A tryptophan on a β-strand is the most distinctive residue of this site on a DUF302 domain-containing protein from Bacillota. Around it lie hydrophobic side chains, several lysines and a glutamate.

Target sequence: MGLVYEKSTNKSLTEAISSLESNLKESGFGILWQLNFKDKLQEKGLEFKNDFVVLEVCNPKQAKEVLEENIHIGYVLPCKMVVRREDDKTYIGMTSPEVLIGLFEGSDLKEVAKKVEESLKNSIEASL

Starting design, a 63-residue helical minibinder: DNLKLSDEEEKRAVFITFILTAYFRANPDASGDEVKRLYDKVKDMSAKELFKFYIEFVKYLNQ

All structures and binding effects here are computed estimates that only experiments could confirm. Each mutant is built on the working design, the best so far, and compared with it. Substituted residues are always the binder's.

Consider Asn27 to Arg with Ala30 to Ser, both in the loop after helix 1. Asn27 has no stable contact, while Ala30's backbone hydrogen-bonds to target Lys44. Predicted affinity rises, and this becomes the working design. Ser30 adds a hydrogen bond to Lys44, Arg27 grazes it, and binder Phe24 and Val35 now pack against it. Better anchoring of this lysine may explain the gain.

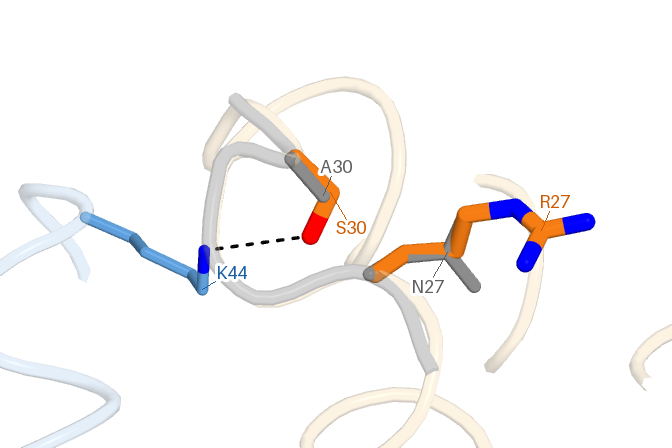
Ala30 to Ser and Asn27 to Arg near target Lys44, with old side chains gray, new ones orange and target residues blue. Here and below, any dashes link polar atoms that lie close in one sampled model; the text counts only contacts that most of the models share.

Under evaluation next are Gly32 to Arg in helix 2 and Ile55 to Lys in helix 3. Gly32 skims target Lys44 and Leu46, and Ile55 rests on target Tyr75. The mutant is predicted to bind more loosely and is dropped. Arg32 reaches Leu46, but Lys55 only brushes Tyr75, and binder Phe24 and Val35 leave Lys44. Added positive charge may suit these hydrophobic and lysine-bearing patches poorly.

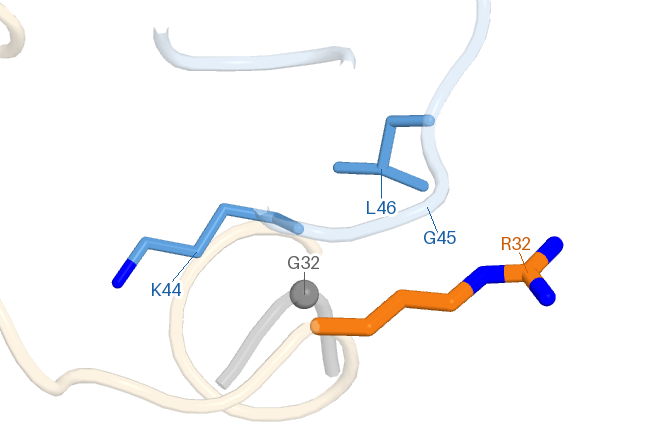
Gly32 to Arg, with target Lys44, Gly45 and Leu46.

Lys11 to Tyr and Tyr23 to Leu alter helix 1, where Lys11 touches target Leu3 and Tyr23 has no steady partner. They produce tighter predicted binding and are kept. Tyr11 spans target Leu3 and Val99, plausibly covering them better than a lysine can. Leu23 makes no lasting contact, and binder Ser30 loses its extra hydrogen bond.

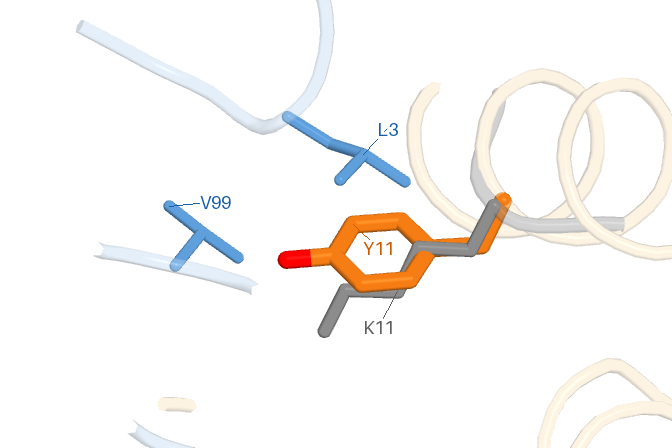
Lys11 to Tyr, with target Leu3 and Val99.

Val14 to Ala and Phe24 to Tyr also fall in helix 1. Val14 contacts target Leu3 and Thr95, while Phe24 nestles among target Leu35, Phe37, Lys40, Leu41 and Lys44. The pair renders the modelled binder far less sticky and is discarded. Ala14 misses Thr95, and Tyr24 and binder Pro28 and Val35 lose Lys44. Both lost packing and a hydroxyl in a greasy pocket could contribute.

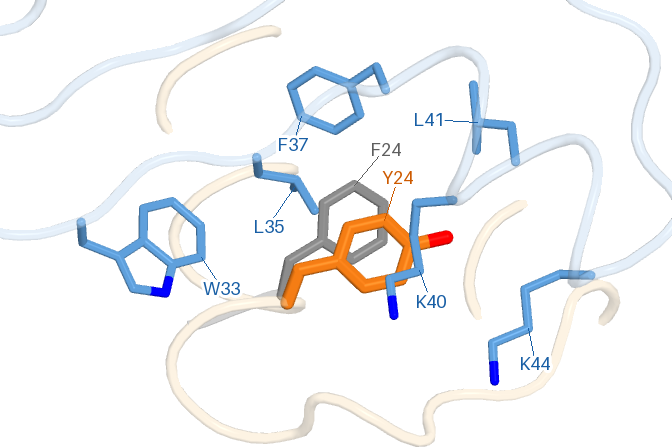
Phe24 to Tyr, with target Leu35, Phe37, Lys40, Leu41 and Lys44.

Arg25 to His comes with Ile55 to Val. Arg25, in helix 1, lies on target Trp33 and forms a salt bridge with target Glu56, while Ile55 meets target Tyr75. The predicted hold stays about as it was, and so the working design stands. His25 keeps Trp33 and hydrogen-bonds to Glu56, and Val55 still reaches Tyr75, so both seem adequate stand-ins.

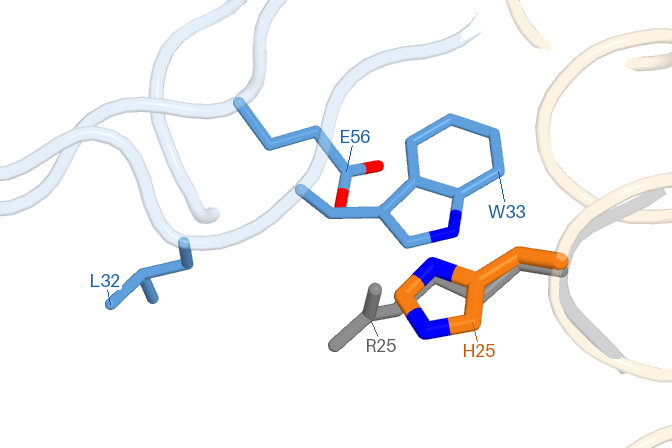
Arg25 to His, with target Trp33 and Glu56.

Another mutant joins Thr21 to Ile, on the helix 1 residue touching target Trp33, with Phe24 to Tyr in the pocket by target Leu41. Its predicted affinity decreases sharply, and it is set aside. Ile21 adds target Phe37 and Val54, and Tyr24 keeps the phenylalanine's partners, though binder Thr17 leaves target Phe52. These contacts hardly explain the drop, but burying the hydroxyl might.

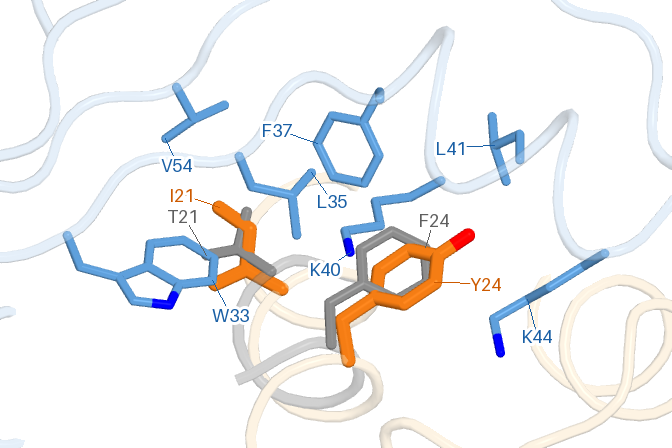
Phe24 to Tyr and Thr21 to Ile, with target Trp33, Phe37, Leu41 and Val54.

Consider Glu10 to Tyr, Phe24 to Tyr and Val35 to Leu. Glu10, in helix 1, hydrogen-bonds to the backbone of target Val4, Phe24 fills its pocket, and Val35, in helix 2, touches target Lys44 and Leu46. Predicted affinity is greatly lowered, and none is kept. No reliable bound structure emerges to interpret, though Tyr24 has now accompanied large losses with different partners.

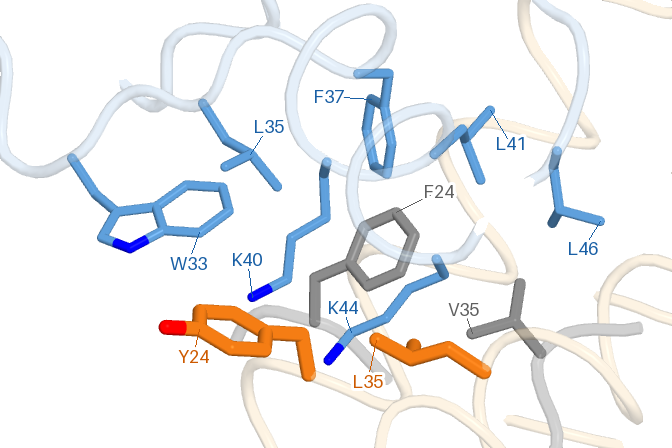
Phe24 to Tyr and Val35 to Leu, with target Phe37, Leu41, Lys44 and Leu46.

Phe18 to Glu, Phe51 to Val and Ile55 to Leu are evaluated together. Phe18, in helix 1, covers target Lys80, Thr95 and Leu100. In helix 3, Phe51 covers target Val76, Leu103 and Phe104, and Ile55 touches target Tyr75. The result is a looser predicted binder, which is dropped. Glu18 forms a salt bridge with Lys80 but loses the other partners, Val51 retains only Leu103, and Leu55 shifts to Phe104. The charge pair apparently cannot repay the lost packing.

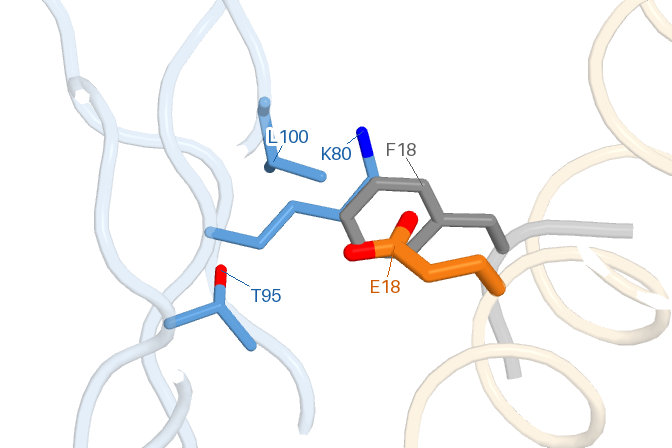
Phe18 to Glu, with target Lys80, Thr95 and Leu100.

Phe24 to Ile, Tyr54 to His and Ile55 to Val change the pocket residue and a helix 3 pair lying on target Tyr75, whose backbone Tyr54 also hydrogen-bonds. They produce looser computed binding and are not adopted. His54 keeps the bond but not the packing, Val55 stays on Tyr75, and Ile24 misses target Leu41 and Lys44, suggesting an underfilled pocket.

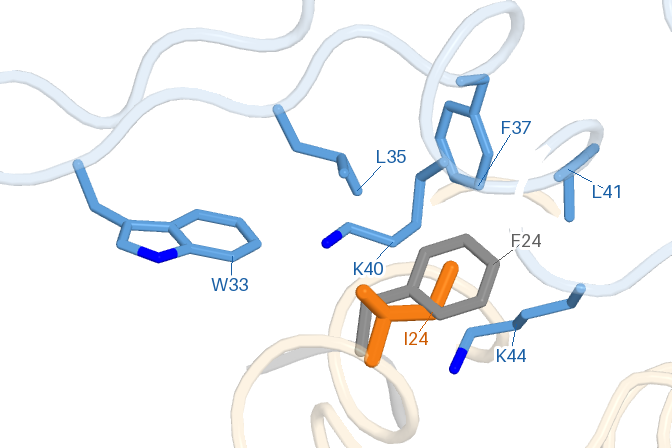
Phe24 to Ile, with target Leu35, Phe37, Lys40, Leu41 and Lys44.

Phe24 to Asp replaces the same pocket ring, while Ser31 to Gln alters a loop residue that grazes target Lys44. They render the binder less sticky in the prediction, and neither stays. Gln31 finds no steady partner. Asp24 forms a salt bridge with target Lys40 but gives up Phe37, Leu41 and Lys44, probably being too small and polar here.

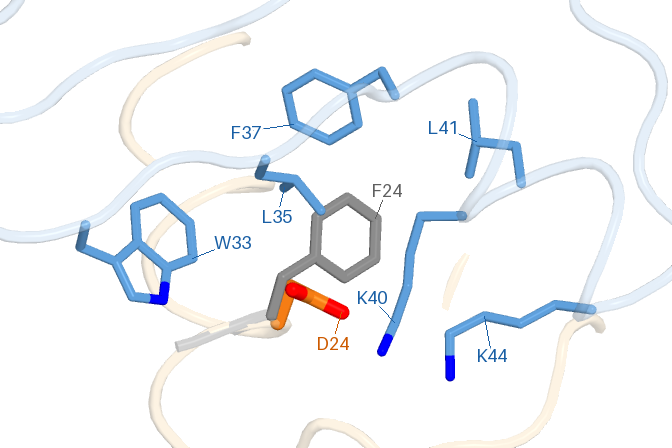
Phe24 to Asp, with target Leu35, Phe37, Lys40, Leu41 and Lys44.

Phe15 to Tyr, Phe18 to Arg and Phe51 to Val change neighboring rings. Phe15, in helix 1, skims target Leu100 and Leu103, which Phe18 and Phe51 respectively pack against. The predicted hold is left far looser, and the mutant is discarded. Its placement is too uncertain to read contacts, but Arg18 would put positive charge near target Lys80 while aromatic cover is stripped away.

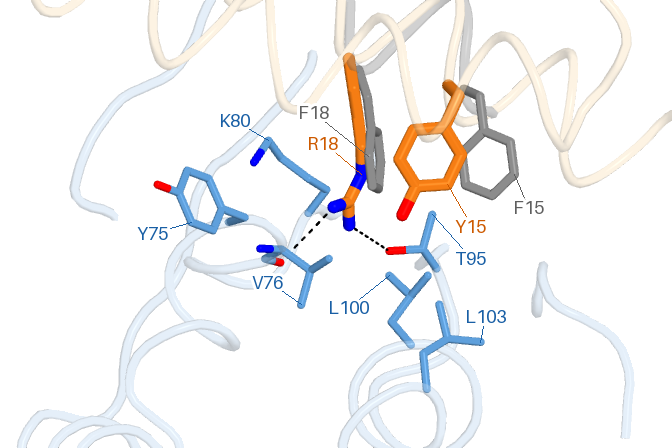
Phe18 to Arg and Phe15 to Tyr, with target Lys80, Thr95, Leu100 and Leu103.

Glu10 to Arg and Tyr54 to Trp replace residues hydrogen-bonded to the backbone of target Val4 and Tyr75, respectively. This mutant's predicted affinity decreases, and the working design stands. Arg10 still touches Val4 and Trp54 moves to target Val76, but both hydrogen bonds vanish, a likely cost.

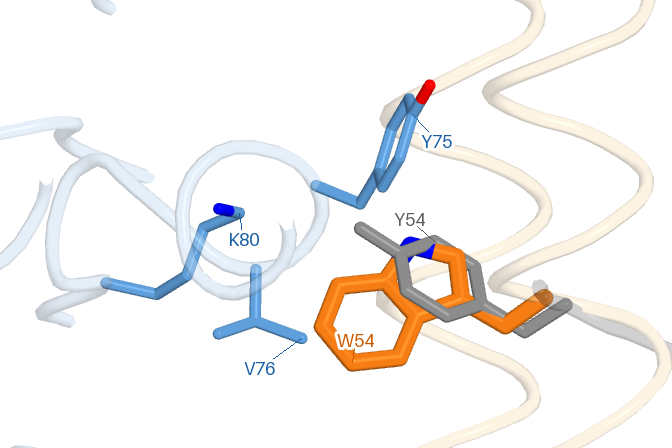
Tyr54 to Trp, with target Tyr75, Val76 and Lys80.

Consider Glu10 to Lys and Arg25 to Phe, where Glu10 bonds to target Val4 and Arg25 engages target Trp33 and Glu56. Predicted affinity falls steeply, and both are dropped. Lys10 merely brushes target Leu3, and Phe25 keeps only Trp33. Lysine cannot accept a backbone hydrogen bond, and phenylalanine, unlike histidine, offers Glu56 no polar partner, so both may contribute.

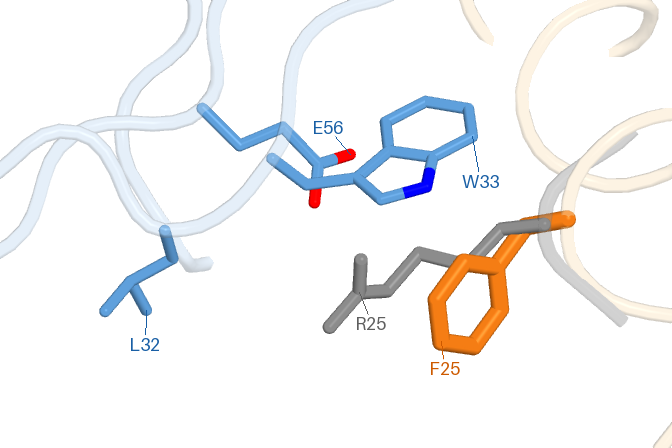
Arg25 to Phe, with target Trp33 and Glu56.

Under evaluation now are Asp1 to Ser and Lys4 to Ser in the N-terminal loop, with Glu9 to Ile in helix 1. None of these residues steadily touches the target. The mutant is a tighter predicted binder and becomes the working design. The new residues make no stable contacts either, so the reason is unclear, perhaps involving the binder's own charge or conformation.

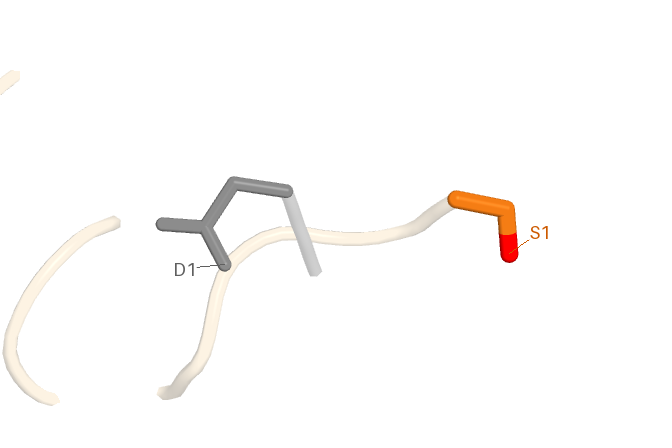
Asp1 to Ser, with the old binder overlaid on the new pose and no target residue near enough to draw.

Ser1 to Asp and Ser30 to Ala restore starting residues. Ser1 has no partner, while Ser30 again has both its hydrogen bonds to target Lys44. The reversions produce looser predicted binding and are not kept. Ala30 retains only the backbone bond, consistent with a useful serine hydroxyl, though Asp1, still without contacts, may share responsibility.

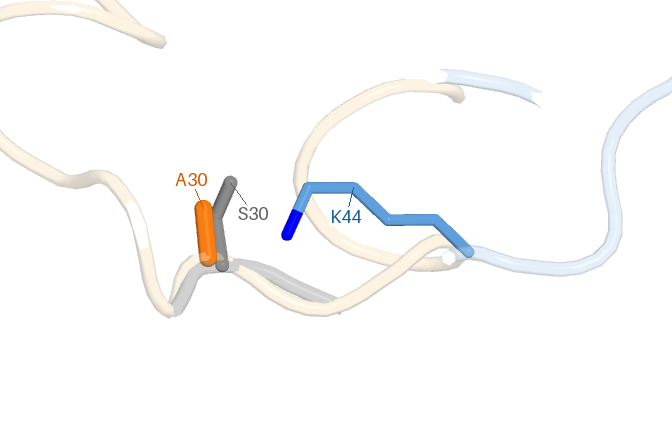
Ser30 to Ala, with target Lys44.

Phe24 to Leu and Tyr54 to Asn shrink the pocket residue and the one bonded to target Tyr75. They render the modelled binder less sticky and are set aside. Leu24 misses target Leu41, Asn54 loses steady contact, and binder Phe51 slips off target Val76. Both replacements are probably too short.

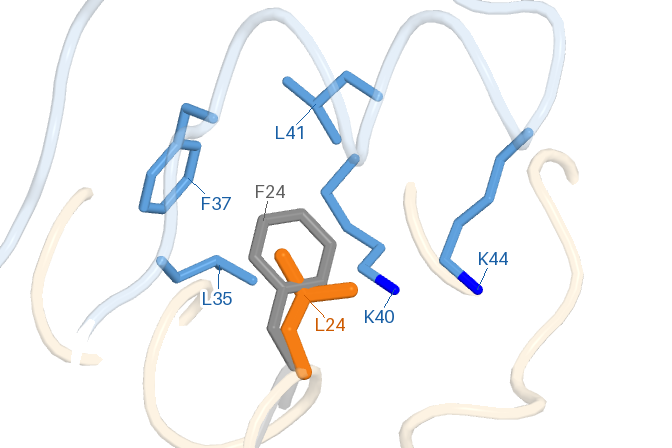
Phe24 to Leu, with target Leu35, Phe37, Lys40, Leu41 and Lys44.

Leu20 to Phe and Pro28 to Asp change a helix 1 residue on target Phe37 and a loop residue whose backbone bonds to target Lys44. They leave the predicted hold much as it was and are not carried forward. Both contacts persist, and Asp28 adds a salt bridge to target Lys40, which may be worth little if exposed to water.

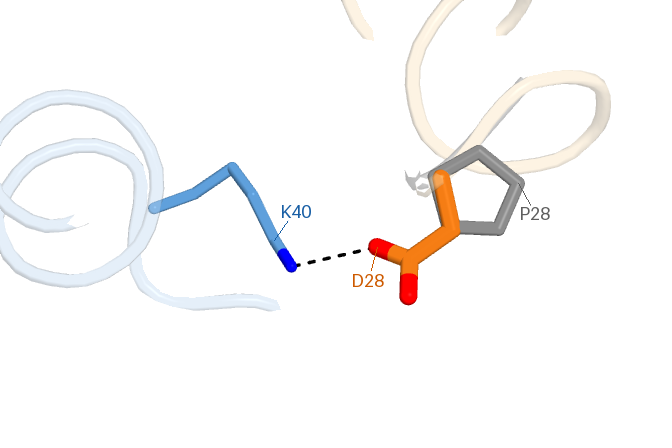
Pro28 to Asp, with target Lys40.

Glu10 to Met and Phe24 to Trp replace the acid now bonded to the backbone of target Leu3 and Val4, and the ring in the pocket. This mutant's predicted affinity decreases greatly, and it is dropped. Met10 touches Val4 without hydrogen bonding. Trp24 reaches target Trp33, but it and binder Pro28 and Val35 lose target Lys44, suggesting that the larger ring crowds the pocket.

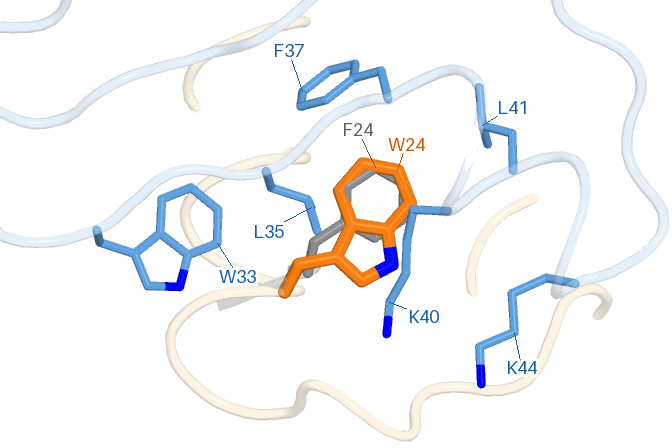
Phe24 to Trp, with target Trp33, Leu35, Phe37, Lys40, Leu41 and Lys44.

The best design overall carries Asp1 to Ser, Lys4 to Ser, Glu9 to Ile, Lys11 to Tyr, Tyr23 to Leu, Asn27 to Arg and Ala30 to Ser. It is predicted to bind far better than the start, with a confidently modelled interface.

Final design: SNLSLSDEIEYRAVFITFILTALFRARPDSSGDEVKRLYDKVKDMSAKELFKFYIEFVKYLNQ

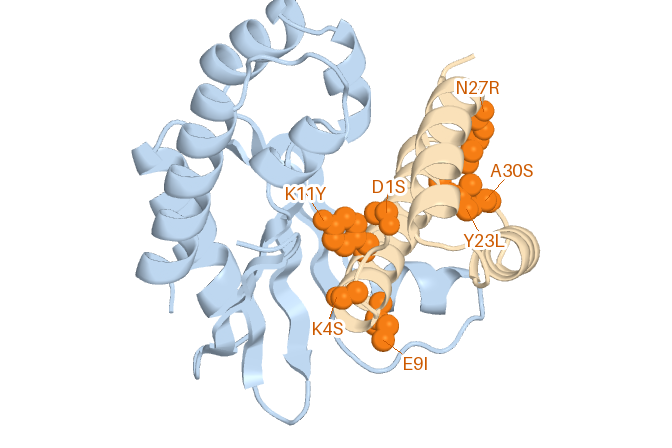
The final complex, with the target pale blue, the binder pale orange and side chains that differ from the start as orange spheres.

The predictions favor a hydrophobic binder face edged with hydrogen bonds, although substitutions always come in groups, so individual roles are inferred. Binder position 24 appears to need phenylalanine for the pocket around target Leu35, Phe37 and Leu41, since every mutant with a smaller, larger or more polar residue there fares worse. Binder Phe18 and Phe51 cover the patch around target Leu100 and Leu103, and Tyr11, Val14 and Ile55 extend the packing.

At the edges, the predictions favor binder Glu10 and Tyr54 for bonding to the target's backbone, Ser30 beside target Lys44, and arginine or histidine at binder position 25 for target Trp33 and Glu56. They argue against trading aromatic packing for salt bridges, giving up those backbone hydrogen bonds, or loosening the contacts around target Lys44.